# A nanobody against the biotin carboxyl carrier protein of Moorella

The starting design is a nanobody modelled against one face of the biotin carboxyl carrier protein of Moorella acetyl-CoA carboxylase.

Target sequence: MKRHFQVTVNGETFNVEVEELGRGFDYLQPVIKNQSKKSTFIYHNDIPNQRPHMPQNDFTVTAPLPGTVVDVWVKPGQKVSQGQVLLIIEAMKMENEIQAPFDGVVHEIMVQAGSSVTGGQPLVRLGH

Starting nanobody: EVQLVESGGGLVQAGGSLRLSCVASGILTDSSLLAWYRQPPGNERDWVATIKGGRIYYADSVKGRFTVSRDNAKNTLYLQMNSLEPEDTATYYCWDFERDIWGQGTLVTVSS

Numbering runs sequentially along each chain and follows no antibody scheme. All structures and outcomes here are computed rather than measured, and real binding may differ.

The binder's L33 (CDR1), T50, K52, R55 and Y57 (CDR2) and F97 (CDR3) gather around the target's W73. Binder K52 and R55 also form salt bridges with target D71 and E95, respectively. CDR3 lies along target K75, while the framework reaches target Q78, K79, S81 and Q84. Each variant is built from, and compared with, the best design so far, called the parent.

## CDR2 and CDR3 on either side of target W73

As for Y57R in CDR2 with R99Y in CDR3, the binder is predicted to end up binding better. Tyrosine 57 lies against target W73, V85 and E97 and hydrogen-bonds to E97; arginine trades all this for a salt bridge with E97. Position 99 makes no lasting contact in either form. The charge pairing may help, though neither swap is tested alone. Both are carried forward.

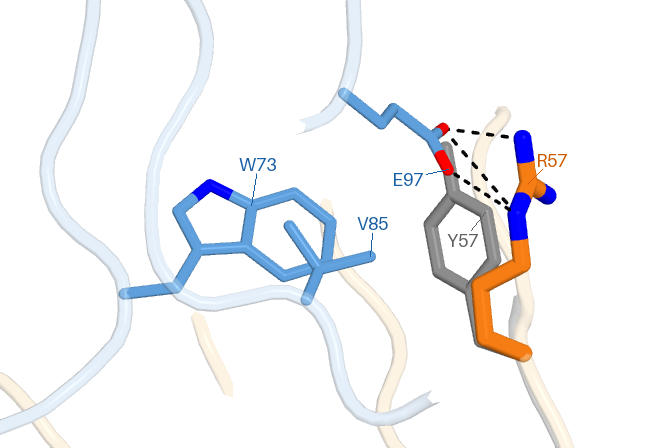
Binder Y57R beside target W73, V85 and E97, with the old side chain gray, the new one orange and target residues blue. These views use one predicted model apiece and draw its polar contacts as dashes; only those that persist from model to model count as bonds in the text.

The F97N, D100N form of the binder is expected to grip the target less tightly. In CDR3, F97 covers target V72, W73, V74 and K75, whereas asparagine keeps only the backbone hydrogen bond to K75. Position 100 touches K75 either way. Losing the ring's coverage is a plausible cost, though the two swaps cannot be separated.

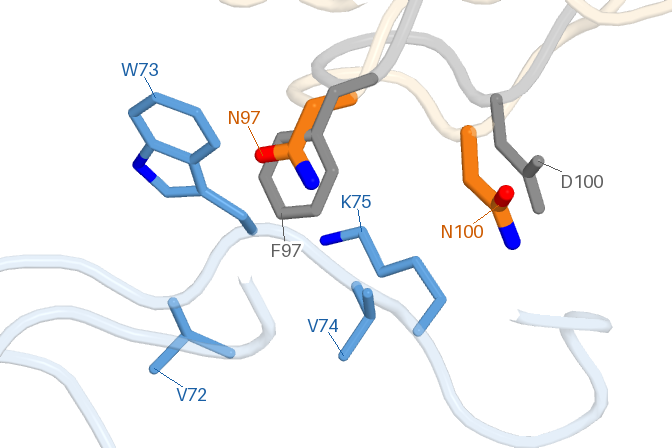
Binder F97N and D100N with target V72, W73, V74 and K75.

The F97G variant should, by prediction, bind less tightly than the parent. Glycine only grazes target K75, losing both the ring's contacts and the backbone hydrogen bond. This lone swap suggests that position 97 needs a side chain that engages the target.

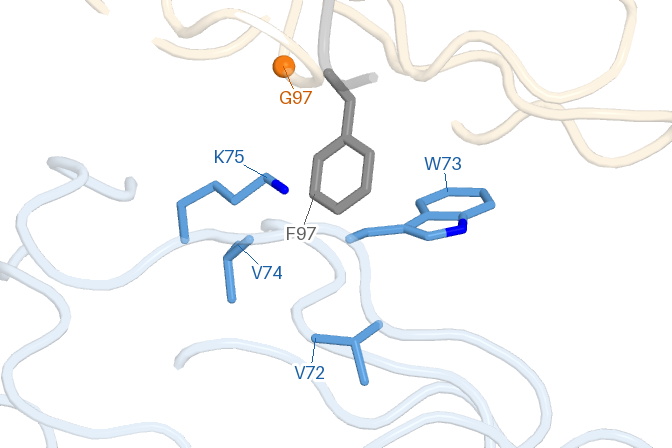
Binder F97G with target V72, W73, V74 and K75.

With L33F in CDR1 and R55K in CDR2, predicted binding ends up far worse. Position 33 contacts target W73 in both forms. The parent's R55 touches target W73 and I88 and bridges both E95 and E97; lysine retains only W73 and E95. Arginine's broad, charged tip may span two carboxylates better, but the bulkier F33 could also be responsible.

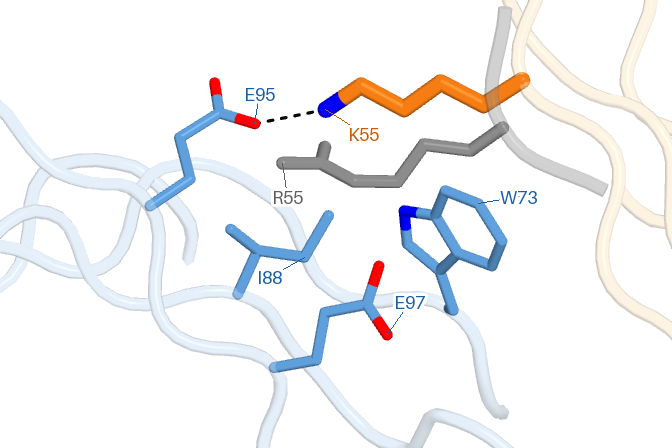
Binder R55K with target W73, I88, E95 and E97.

The F97Q form is expected to grip about as tightly as the parent. Glutamine gives up much of the ring's coverage but stays against target K75 and hydrogen-bonds to target Q78 and the backbone of W73. Polar bonds seem to compensate for the lost nonpolar contact. The parent keeps F97.

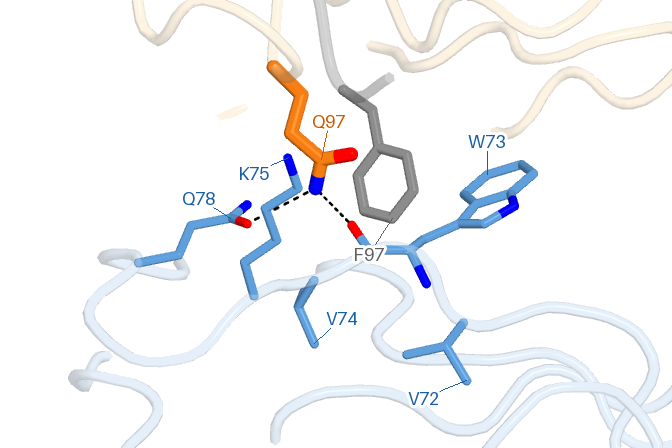
Binder F97Q with target V72, W73, V74, K75 and Q78.

The R55H, F97Y variant should bind less tightly than the parent in the model. Tyrosine preserves the contacts of F97 and adds a hydrogen bond to the backbone of target V72. Histidine, shorter than arginine and mostly neutral, still touches target W73 but loses I88 and both salt bridges, making it the likelier cause.

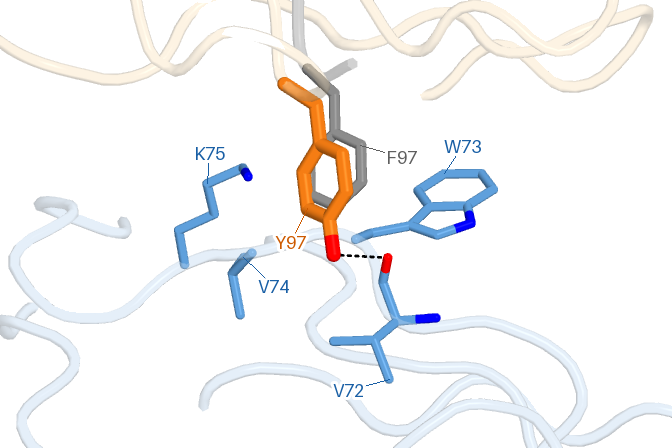
Binder F97Y with target V72, W73, V74 and K75.

## The target's G83 to V85 loop and its neighbors

As for R57N, the binder ends up with better predicted binding. The salt bridge to target E97 goes, and asparagine instead rests against target V85 and hydrogen-bonds to the backbone of G83 and V85. A short amide seems to suit this exposed backbone better than a long, flexible cation, and binder R55 still pairs with target E97. N57 joins the parent.

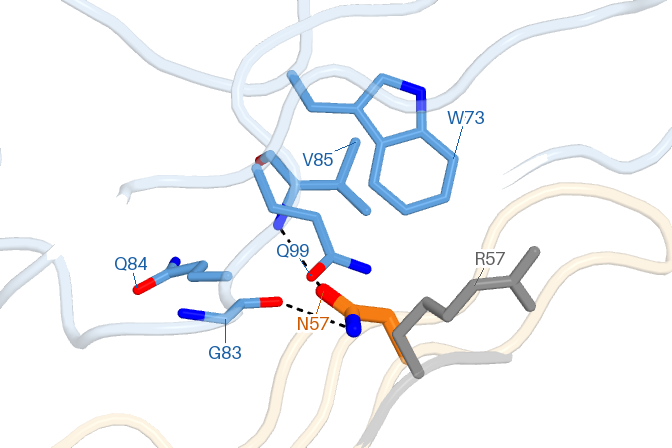
Binder R57N, with the old binder laid onto the new pose, near target W73, G83, Q84, V85 and Q99.

The R55G, F97N form is predicted to grip far less tightly. The model cannot place it reliably, so its contacts are unknown. The swaps remove the arginine that bridges target E95 and E97 and the ring that covers target W73 to K75, probably weakening two anchors at once.

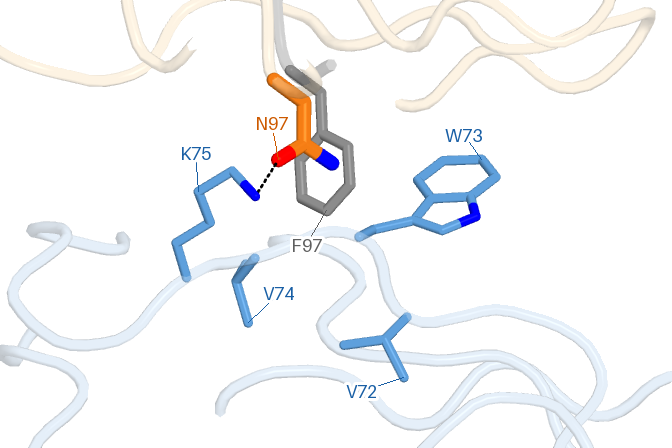
Binder F97N with target V72, W73, V74 and K75.

The L33P, N57D variant should, computationally, bind far less tightly than the parent. It too has no trustworthy placement. Aspartate lacks the amide hydrogens that asparagine can donate to target G83 and V85, and brings negative charge near target E97. Proline may also distort CDR1 where leucine meets target W73. Either could be at fault.

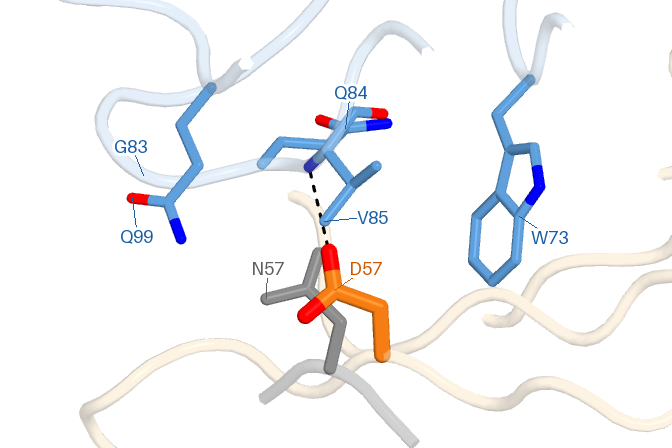
Binder N57D near target W73, G83, Q84, V85 and Q99.

With R55G and F97Y together, modelled binding ends up far worse. Tyrosine again keeps the ring's contacts and bonds to the backbone of target V72. Glycine merely brushes target W73, giving up arginine's contacts with target K38, I88, E95 and E97. With position 97 still engaged, the missing arginine is the likely explanation.

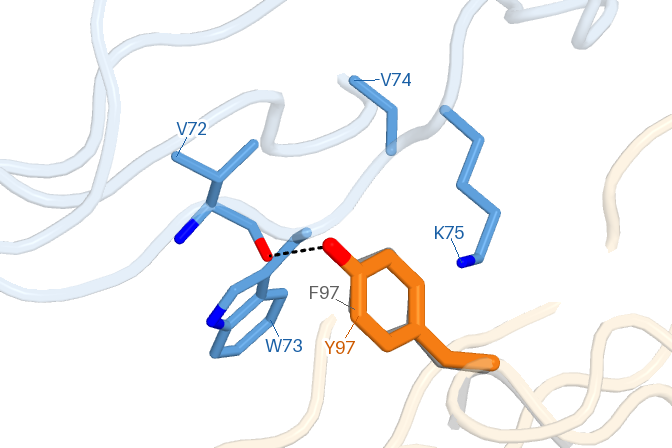
Binder F97Y with target V72, W73, V74 and K75.

The I56P, F97Q form is expected to grip more tightly. In CDR2, I56 has no lasting contact, and proline only skims target E97, though it may stiffen the loop. Glutamine again replaces the ring with hydrogen bonds to target Q78 and the W73 backbone, and binder N57 gains contact with target Q84. F97Q alone made little difference earlier, so its surroundings may matter. Both swaps enter the parent.

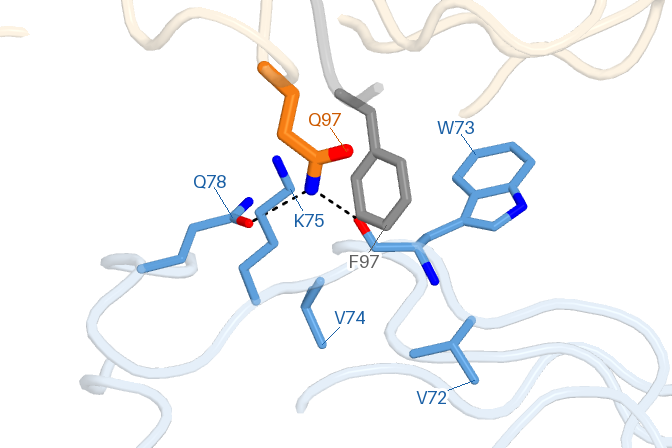
Binder F97Q with target V72, W73, V74, K75 and Q78.

## The acidic residues around target W73

The L33F, K52R variant is predicted to bind far less tightly than the parent, and its position on the target is uncertain. In the parent, L33 and K52 both touch target W73, and K52 forms a salt bridge with target D71. Arginine preserves the charge, but both replacements are larger and may crowd the tryptophan.

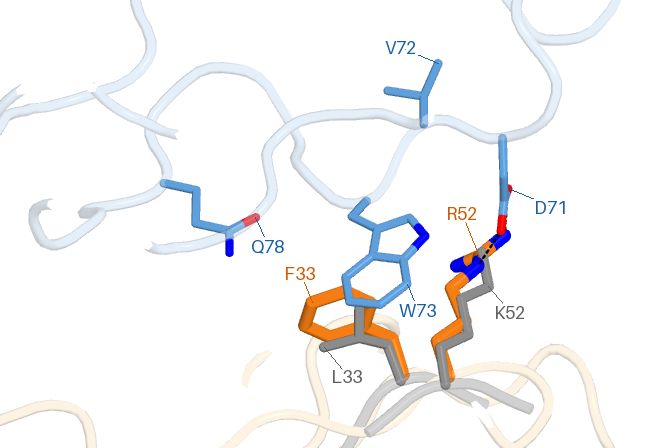
Binder K52R and L33F with target D71, V72, W73 and Q78.

As for R55N with N57V, the binder ends up far worse in predicted binding, with no dependable docking. Asparagine 55 has neither the charge nor the reach to bridge target E95 and E97. Valine's side chain cannot hydrogen-bond to the backbone of target G83 and V85. Both losses could contribute.

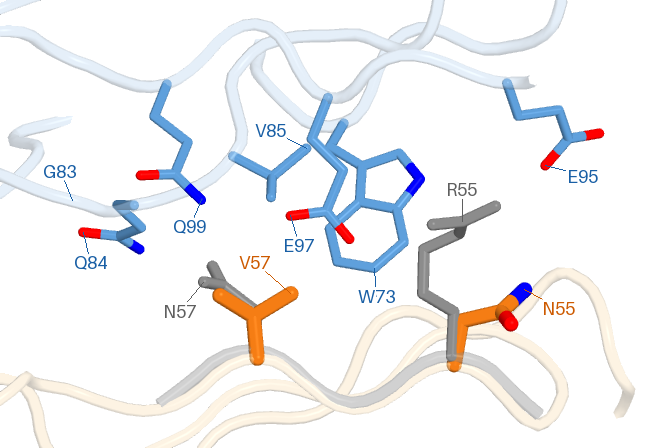
Binder N57V and R55N, laid onto the earlier design's pose, near target W73, G83, V85, E95 and E97.

The N57Y, Y99R form is expected to grip far less tightly, and the model again settles on no convincing arrangement. Tyrosine replaces the amide that bonds to target G83 and V85, while Y99 has no steady contact to lose. Both swaps restore residues of the starting design, which does dock, so the contacts leave the size of this drop unexplained.

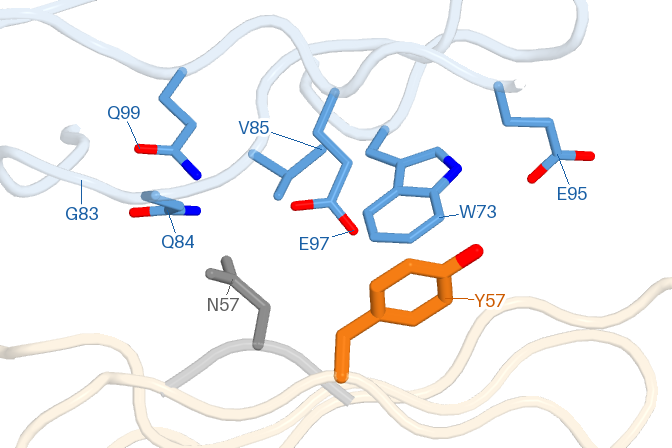
Binder N57Y near target W73, G83, Q84, V85 and E97.

The R55H, P56S variant should bind less tightly than the parent, according to the model. Histidine touches target W73, I88 and E95 and hydrogen-bonds to E95, but forms neither salt bridge. Serine, like proline, only grazes target E97. Lost charge pairing probably matters, and a looser loop might too.

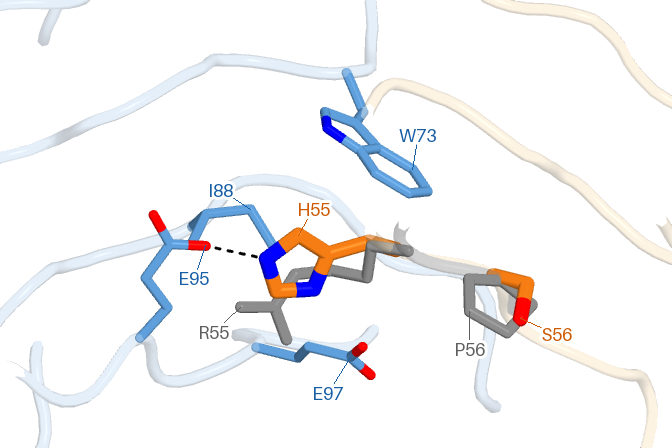
Binder R55H and P56S, with the old binder laid onto the new pose, near target W73, I88, E95 and E97.

## The loops facing target K75 and E95

With Q97W, predicted binding ends up far worse. Tryptophan lies against target K75 and makes a backbone hydrogen bond to it, but loses glutamine's bonds to target Q78 and the W73 backbone. Nor does it cover target W73 and V74 as phenylalanine does, perhaps because the larger ring fits poorly.

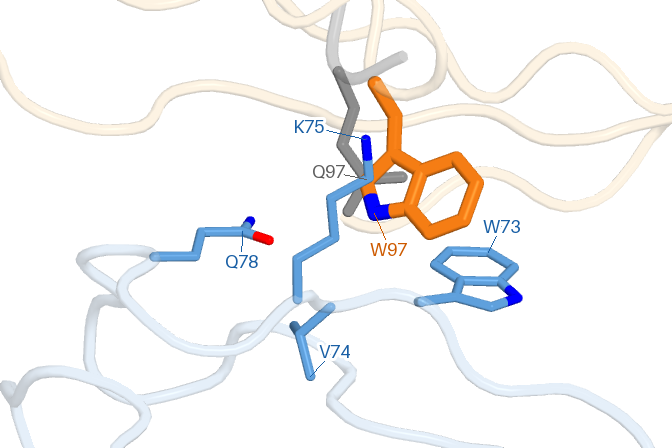
Binder Q97W with target W73, V74, K75 and Q78.

The R55K, E98Q form is predicted to grip far less tightly. Lysine keeps target W73, I88 and the E95 salt bridge but, as before, misses target E97. Position 98 in CDR3 only brushes target K75 either way, although neutralizing it could remove some attraction to that lysine. The repeated loss suggests that positive charge alone is not enough at position 55.

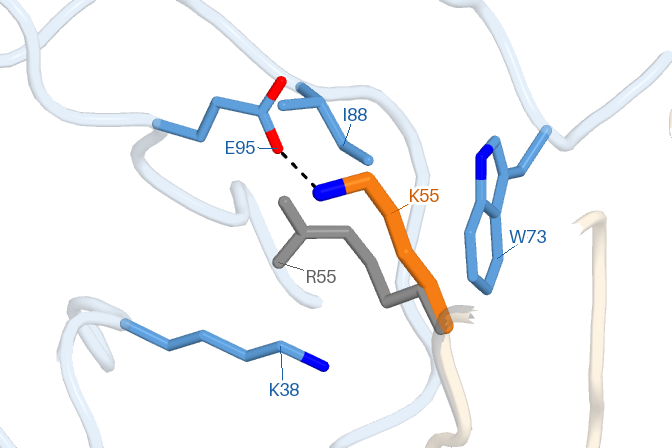
Binder R55K, with the old binder laid onto the new pose, near target K38, W73, I88 and E95.

The Q97F variant should, in the model, bind less tightly than the parent. The ring again covers target W73, V74 and K75, with a backbone hydrogen bond to K75. Glutamine's two hydrogen bonds disappear, however, and binder W95 loses contact with target Q78. This lone swap shows that glutamine is favored over phenylalanine once P56 and N57 are present.

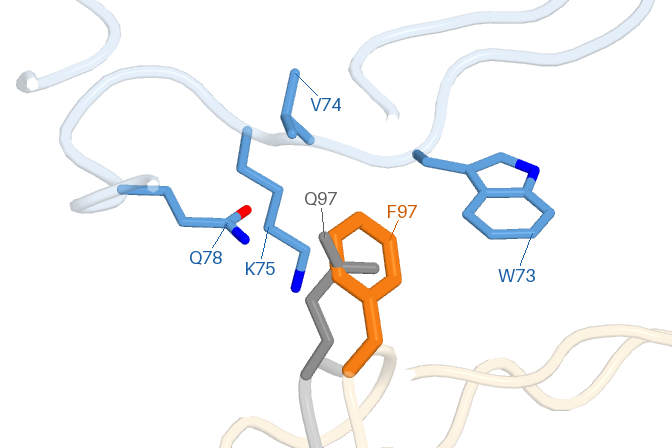
Binder Q97F with target W73, V74, K75 and Q78.

## What this target wants from a binder

The best design overall carries I56P, Y57N, F97Q and R99Y. It is predicted to bind far better than the start, with a confidently modelled interface.

Final nanobody: EVQLVESGGGLVQAGGSLRLSCVASGILTDSSLLAWYRQPPGNERDWVATIKGGRPNYADSVKGRFTVSRDNAKNTLYLQMNSLEPEDTATYYCWDQEYDIWGQGTLVTVSS

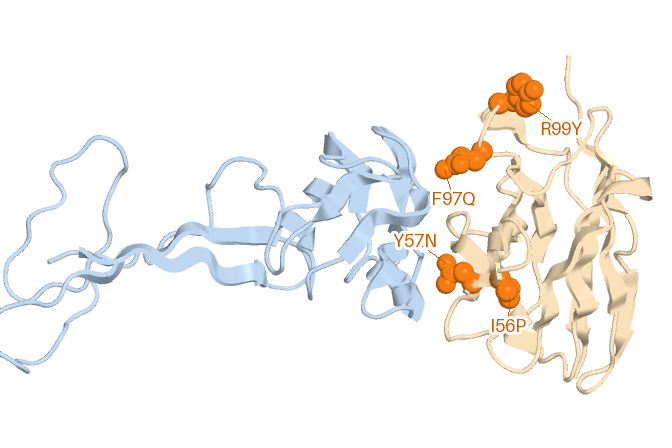
The whole final complex, with the target pale blue, the binder pale orange and side chains that differ from the start as orange spheres.

The predictions favor a binder that surrounds target W73 with L33, T50, K52 and R55, and pairs the nearby acids: K52 with target D71, and R55 with target E95 and E97. Every variant replacing R55 fares worse, though each also carries a second swap. Binder W47 and W95 extend the interface, meeting the target around Q84 and at Q78, respectively.

Amides are favored at two positions, each supported by a single-swap comparison. Binder N57 bonds to the backbone of target G83 and V85, and binder Q97 to target Q78 and the W73 backbone. P56 and Y99 are retained, but their own contributions are never isolated.

The predictions argue against glycine or tryptophan at binder position 97. Less directly, because the swaps come in pairs, they discourage replacing R55 even with lysine, changing N57 to aspartate, valine or tyrosine, putting phenylalanine or proline at 33, and enlarging K52.